Student: The target is Alba, a DNA/RNA-binding protein from Thermoplasma volcanium: MAEENIIFVGKKPTMNYVLAVVTQFNNNANKIIIKARGKTISKAVDVAEITRHKFIPDAKYEEIRLDTETLQGERGSSNVSSIEITLSR

The starting binder is an antibody Fv: VH: EVQLVQSGAEVKKPGSSVKVSCKASGGTFSMSHISWVRQAPGQGLEWMGGIYIFFGIINYAQKFQGRVTITADESTSTAYMELSSLRSEDTAVYYCARGHILKFLVGFDSWGQGTLVTVSS VL: NFMLTQPHSVSESPGKTVTISCTRSSGSIGSNNVYWYQQRPGSAPTTVIYRNTNRPSGVPDRFSGSIDSSSNSASLTISGLKTEDEADYYCQSYDGSPIILVFGGGTKLTVL

A model of the two together, with the target as the first chain:
């Protein structure tokens, strides 16, 4: 089975993550979790919406979780917003 | 229902470049990925790289990274493959192959007729 | 990277059944879809199986695809062999991130 069907949205262009999500659905996944934090949260929403509207029209939002994560940096910790978007079909 | 028509055979000198075209008809070009696959005489199929048109994403096999350039022109529904610094071992039939991104995301539903490229001194 | 290994050649009599294997060297065969192509001499390949088990329109139902997780392999099975089935057969799969496609070495099927 593939690696838990989770896509972490980072610095790459939005379309790279859209293709990754669509690839998982095309490989028989029924549920995909899109994760992001901080400034990439809006990109994660774009990834989910483009996936639903252009590629997997029967995908639905099963769950959207918002939380706070603590990141460890060179000079201590900081808190950042996070999102988990679960798409299922 | 999608047809792929490639440009004609080429004879090239070592060190030169070749650019092969692949015109698609039928279907929606933007909802395609187009790959280039070569076959040397008596040998198997070898994937060179491909372009996901809607996504604007181009991937190359490591062996060809730096020598191959894949492009597409949506206005003419045509994909191109350019191979530079040609050597005699680049003599092969070059195919374009297409997949619709909804059912053939990582595979092919149509193949071009092939373009023979001969590299000889 | 991974490799897809196929037998170099197989042969069988008309009316019989042949199975062509495709073994993946690393990663799970079941995690990434497998495609099968037929190439007759002098012709471009054509697709006979997509996404492990599906036949494109126009491909006879005597062509079937399967996956065996225990041997980490895919198989193309052709029953009721006909002389026109004599061709080279290639399996193909991929790695993701980025998407890189890989063909098996090919299998020459002879129908005697």
């Amino acid at each position: 089975m593939a690696e838990e069907n989770i896509i972490f949205v980072g610095k790459k262009p939005t379309m790279n993550y859209v293709l990754a999500v669509v690839t998982q659905f095309n490989n028989n996944a029924n549920k995909i979790i899109i994760k992001a934090r901080g400034k990439t949260i809006s990109k994660a929403v774009d990834v989910a919406e483009i996936t639903r509207h252009k590629f997997i029209p029967d995908a639905k939002y099963e769950e959207i979780r918002l939380d706070t994560e603590t990141l460890q940096g060179e000079r201590g910790s900081s808190n950042v917003s996070s999102i988990e978007i679960t798409l299922s079909r | 229902e999608v047809q792929l028509v490639q440009s004609g055979a080429e004879v090239k000198k070592p060190g030169s470049s070749v650019k092969v075209s692949c015109k698609a008809s039928g279907g929606t070009f933007s909802m395609s990925h187009i790959s280039w696959v070569r076959q040397a005489p008596g040998q198997g199929l070898e994937w060179m790289g491909g372009i996901y048109i809607f996504f604007g994403i181009i991937n190359y096999a490591q062996k060809f990274q730096g020598r191959v350039t894949i492009t597409a022109d949506e206005s003419t529904s045509t994909a191109y493959m350019e191979l530079s610094s040609l050597r005699s071992e680049d003599t092969a039939v070059y195919y374009c192959a297409r997949g619709h991104i909804l059912k053939f995301l990582v595979g092919f539903d149509s193949w071009g007729q092939g373009t023979l490229v001969t590299v000889s001194s | 990277n991974f490799m897809l290994t196929q037998p170099h050649s197989v042969s069988e009599s008309p009316g019989k059944t042949v199975t062509i294997s495709c073994t993946r060297s690393s990663g799970s065969i079941g995690s990434n879809n497998v495609y099968w192509y037929q190439q007759r001499p002098g012709s471009a390949p054509t697709t006979v199986i997509y996404r492990n088990t599906n036949r494109p329109s126009g491909v006879p139902d005597r062509f079937s695809g399967s996956i065996d997780s225990s041997s980490n392999s895919a198989s193309l099975t052709i029953s009721g062999l006909k002389t026109e089935d004599e061709a080279d057969y290639y399996c193909q799969s991929y790695d993701g991130s980025p998407i890189i496609l890989v063909f098996g070495g090919g299998t020459k099927l002879t129908v005697l």

Where is the site?

Tutor: It is mostly helical, with hydrophobic target residues such as M15, L19 and F55, and polar ones such as N26 and N27. Numbering is sequential along each chain. All structures and binding effects here are predictions, not measurements, and may be mistaken.

Student: Should heavy-chain F55W with light-chain N33M bind worse than the start?

Tutor: Yes, it is predicted to bind far worse. Heavy-chain F55 lay against target M15, V18, L19 and F55, while light-chain N33 hydrogen-bonded to target N26 and N27. Tryptophan may be too bulky, and methionine lacks asparagine's amide, but the design cannot be placed reliably.

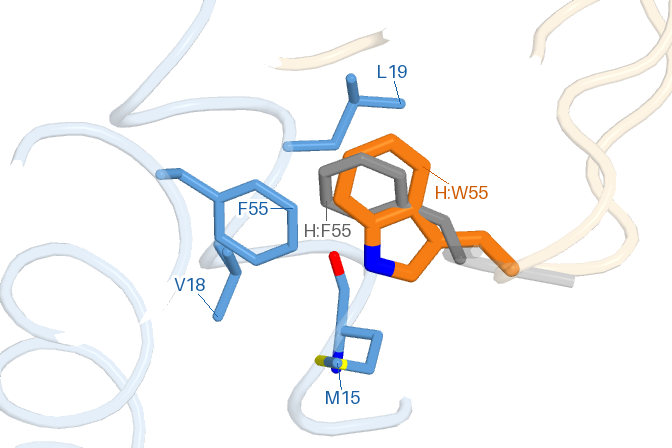
Heavy-chain F55W, old side chain gray and new orange, with target M15, V18, L19 and F55 in blue. Throughout, dashed lines are the polar contacts of just the one model drawn; the text follows the consensus of the predictions, so the two can differ.

Student: Do heavy-chain F54M, F55V, I57F and L102W make a stronger partner?

Tutor: No, a far weaker one is expected. The original residues together covered target M15, L19, F55 and their neighbors. Reshaping them probably spoils that fit, though no dependable structure emerges.

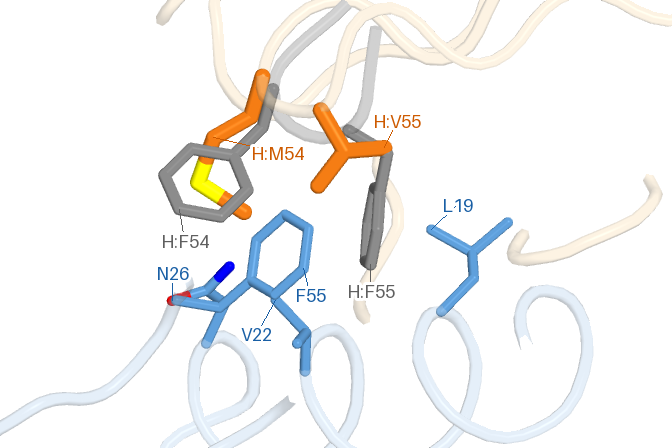
Heavy-chain F55V and F54M, the old binder overlaid on the new pose, with target L19, V22, N26 and F55.

Student: With heavy-chain M31L, F54L and L105V plus light-chain Y94N, would binding stay the same?

Tutor: No, predicted binding decreases. Heavy-chain L54 loses target M15 and K54, heavy-chain V105 loses target V22, and the other swapped residues disengage. New hydrogen bonds elsewhere apparently cannot repay the lost packing.

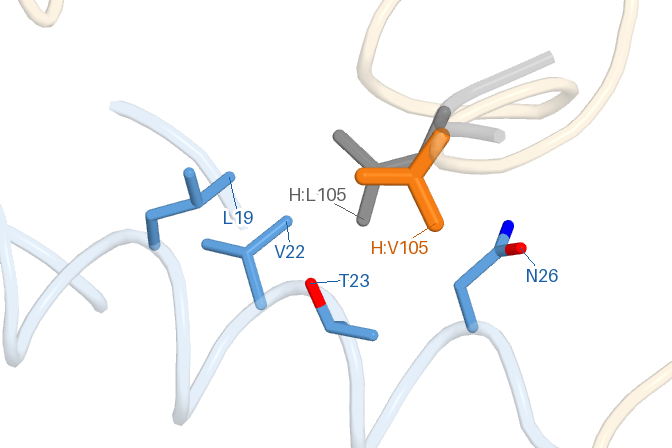
Heavy-chain L105V with target L19, V22, T23 and N26.

Student: Should heavy-chain L105G with light-chain S97K bind worse?

Tutor: No, it is predicted to bind better, and becomes the parent sequence. The leucine touched target V22, T23 and N26. Now the glycine and heavy-chain L102 both hydrogen-bond to target N26 through their backbones, so removing the side chain may let the loop settle. Light-chain 97 makes no lasting contact either way, though its contribution cannot be excluded.

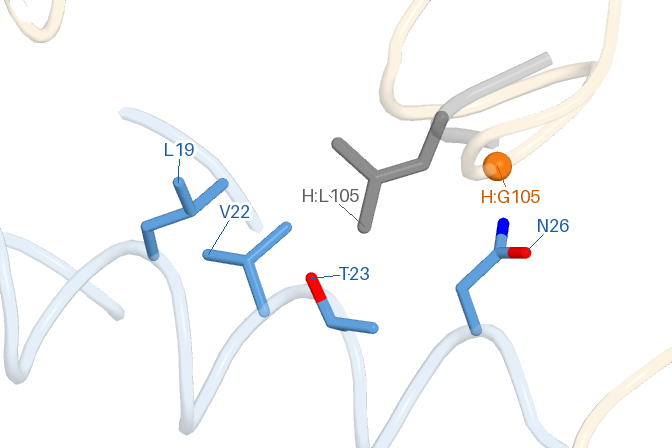
Heavy-chain L105G with target L19, V22, T23 and N26.

Student: Do heavy-chain Y52F and G105L with light-chain D95E and K97S give a stronger partner than this parent sequence?

Tutor: No, a far weaker one in the predictions. The restored leucine touches target N26 and N27, but those backbone bonds vanish, suggesting it obstructs the loop. Heavy-chain 52 still meets target L19, and both light-chain positions remain unengaged.

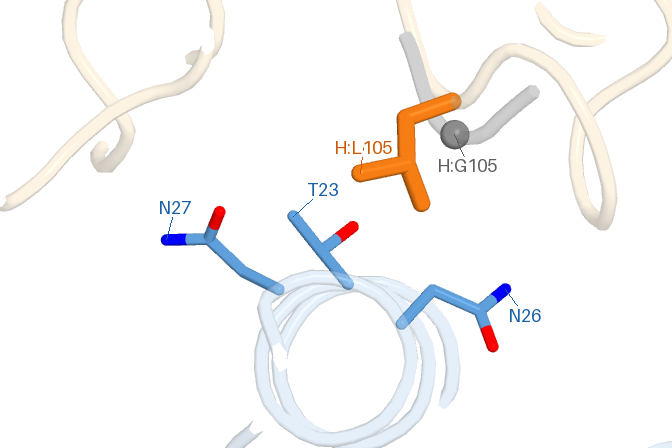
Heavy-chain G105L with target T23, N26 and N27.

Student: Would heavy-chain Y52F and G105P leave binding unchanged?

Tutor: No, computed binding falls. The phenylalanine retains target L19. Proline, rigid and without a backbone NH, touches target N26 but loses glycine's hydrogen bond. Light-chain R51 also loses target N26, perhaps because the interface shifts.

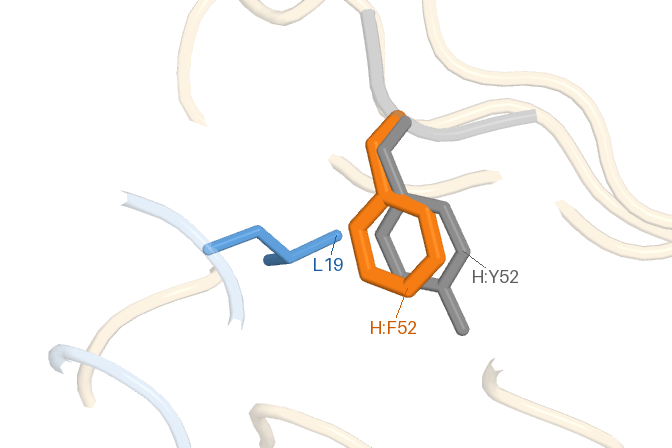
Heavy-chain Y52F with target L19.

Student: Should heavy-chain D109E with light-chain N32Y bind worse?

Tutor: No, about the same is expected, so the parent sequence stays. Heavy-chain 109 remains unengaged, and the tyrosine brushes target E4 as well as the N27 that asparagine grazed. Added hydrogen bonds elsewhere bring no evident benefit.

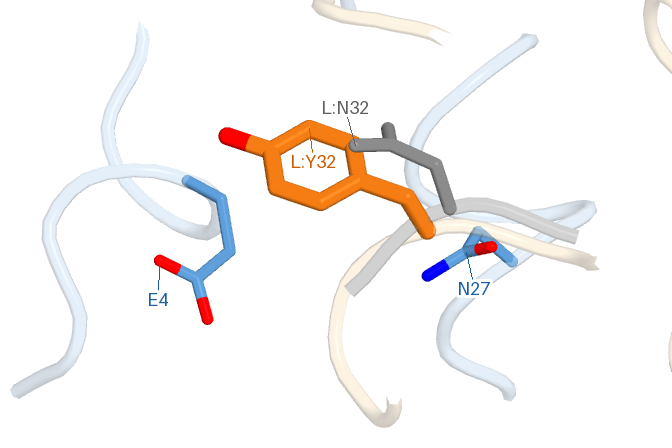
Light-chain N32Y with target E4 and N27.

Student: Does heavy-chain K103T with light-chain N32Y and Y94F make a stronger partner?

Tutor: Yes, slightly stronger as modelled, and it becomes the parent sequence. Lacking the hydroxyl, light-chain F94 trades a hydrogen bond to target N27 for packing, and keeps target T23. Light-chain 32 still grazes target N27, and heavy-chain 103 stops brushing target N26, whose backbone partner switches from heavy-chain L102 to I101. No single swap can take the credit.

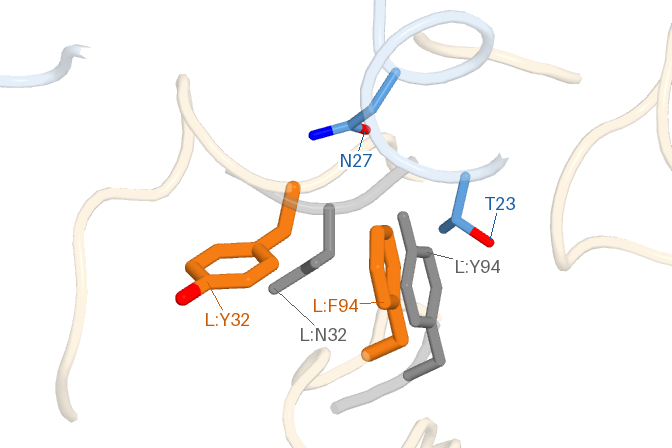
Light-chain Y94F and N32Y with target T23 and N27.

Student: With heavy-chain T28S, M31L and H33Y, would binding stay the same?

Tutor: Yes, roughly, by prediction, so they are dropped. Leucine takes methionine's place against target F55, and the other positions make no lasting contact. Light-chain F94 and I99 lose packing without apparent cost.

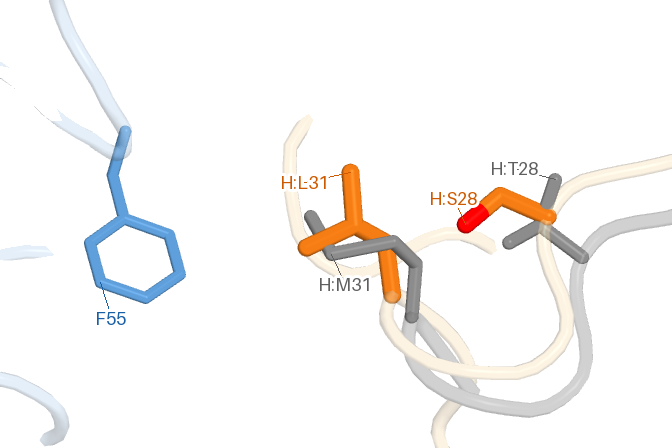
Heavy-chain M31L and T28S with target F55.

Student: Should heavy-chain G105L with light-chain Y32N bind worse?

Tutor: Yes, far worse, the predictions say. Where glycine only grazed target N26, leucine meets target V22, T23 and N26, yet heavy-chain I101 loses its backbone bond, and packing on target K54 and F55 thins. Light-chain 32 still brushes target N27. Again, leucine may gain contacts at its neighbors' expense.

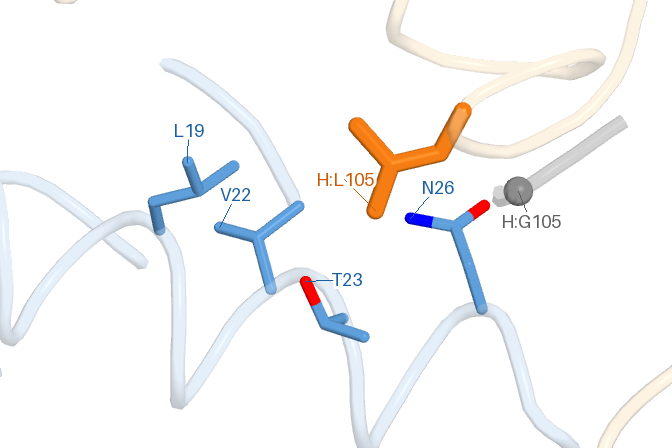
Heavy-chain G105L with target L19, V22, T23 and N26.

Student: Do just heavy-chain M31L and H33Y give a stronger partner?

Tutor: No, an equivalent one is predicted, and the parent sequence stays. Leucine only skims target F55, where methionine packed, and heavy-chain 33 remains unengaged. New hydrogen bonds to target N26 and N28 may offset lost light-chain packing.

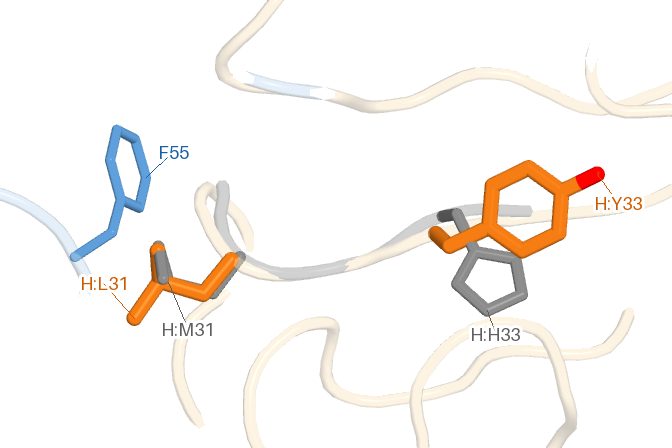
Heavy-chain M31L and H33Y with target F55.

Student: Would heavy-chain T28S, M31L, G56E and D109E leave binding unchanged?

Tutor: No, computed binding rises slightly, making this the parent sequence. Heavy-chain 31 keeps target F55, while the other positions still lack lasting contacts. Light-chain R51 gains a hydrogen bond to target N28, but that also appears in designs without a gain, so the contacts leave this unexplained.

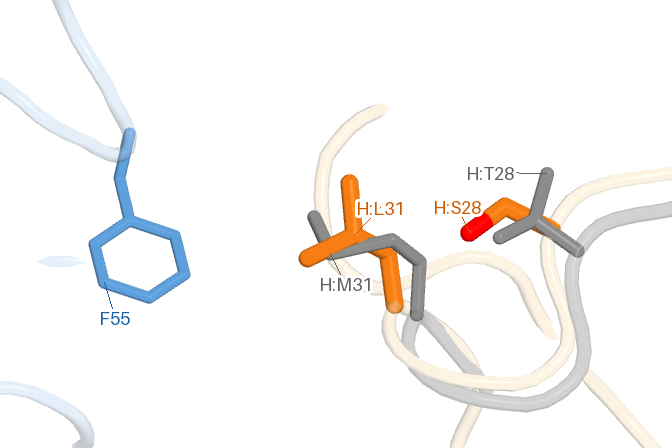
Heavy-chain M31L and T28S with target F55.

Student: Should light-chain N33S and F94S bind worse?

Tutor: No, about the same is predicted, and they are not kept. Light-chain S33 retains hydrogen bonds to target N27 but loses N26 and N28, while light-chain S94 gives up the ring's packing. Heavy-chain I101 and V106 now reach target T23, possibly compensating.

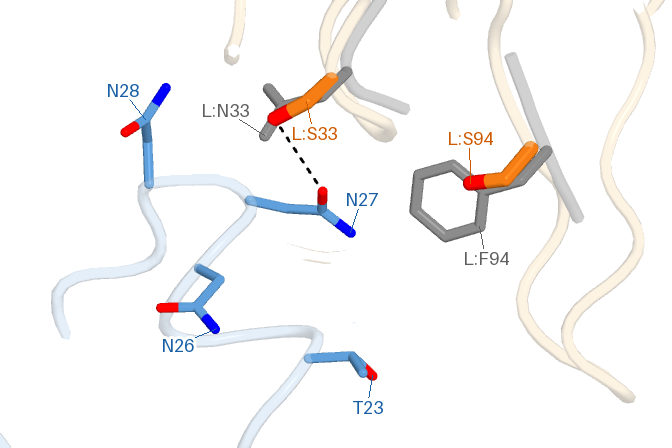
Light-chain N33S and F94S with target T23, N26, N27 and N28.

Student: Does heavy-chain I57L with light-chain N33R make a stronger partner?

Tutor: No, a far weaker one is expected. The isoleucine rested on target N16 and L19, and the asparagine bonded to target N26, N27 and N28. Arginine may be too long here, but without a trustworthy structure either swap could be responsible.

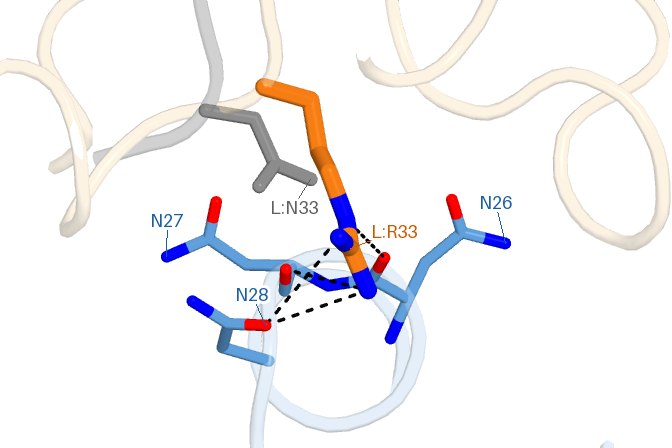
Light-chain N33R with target N26, N27 and N28.

Student: Which design comes out best?

Tutor: The one carrying heavy-chain T28S, M31L, G56E, K103T, L105G and D109E with light-chain N32Y, Y94F and S97K. It is predicted to bind far better than the start, with moderate confidence in its interface: VH: EVQLVQSGAEVKKPGSSVKVSCKASGGSFSLSHISWVRQAPGQGLEWMGGIYIFFEIINYAQKFQGRVTITADESTSTAYMELSSLRSEDTAVYYCARGHILTFGVGFESWGQGTLVTVSS VL: NFMLTQPHSVSESPGKTVTISCTRSSGSIGSYNVYWYQQRPGSAPTTVIYRNTNRPSGVPDRFSGSIDSSSNSASLTISGLKTEDEADYYCQSFDGKPIILVFGGGTKLTVL

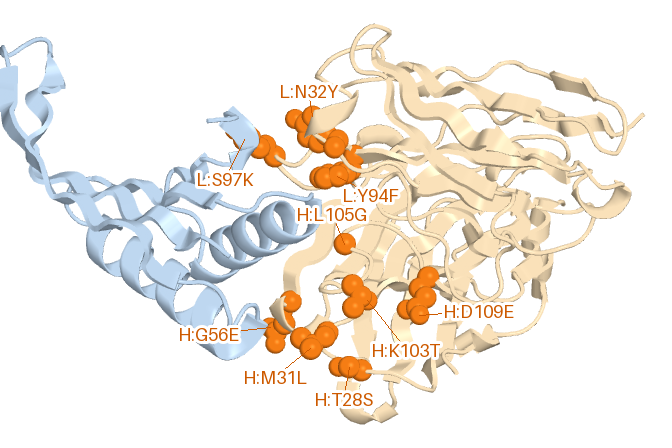
The final complex, target pale blue and binder pale orange, with changed side chains as orange spheres.

Student: What does this target want from a binder?

Tutor: The predictions favor hydrophobic cover over target M15, L19 and F55: aromatics at heavy-chain 52, 54 and 55, supported by aliphatic side chains at heavy-chain 31, 57 and 102 and light-chain 99. Around target N26 to N28, they favor hydrogen bonds from the backbone of heavy-chain 101 and 102, from light-chain S31 and R51, and from a small polar residue at light-chain 33.

They also favor glycine at heavy-chain 105. Although the swaps always come in groups, the predictions argue against leucine or proline there, long side chains at light-chain 33, and replacing the phenylalanines at heavy-chain 54 and 55.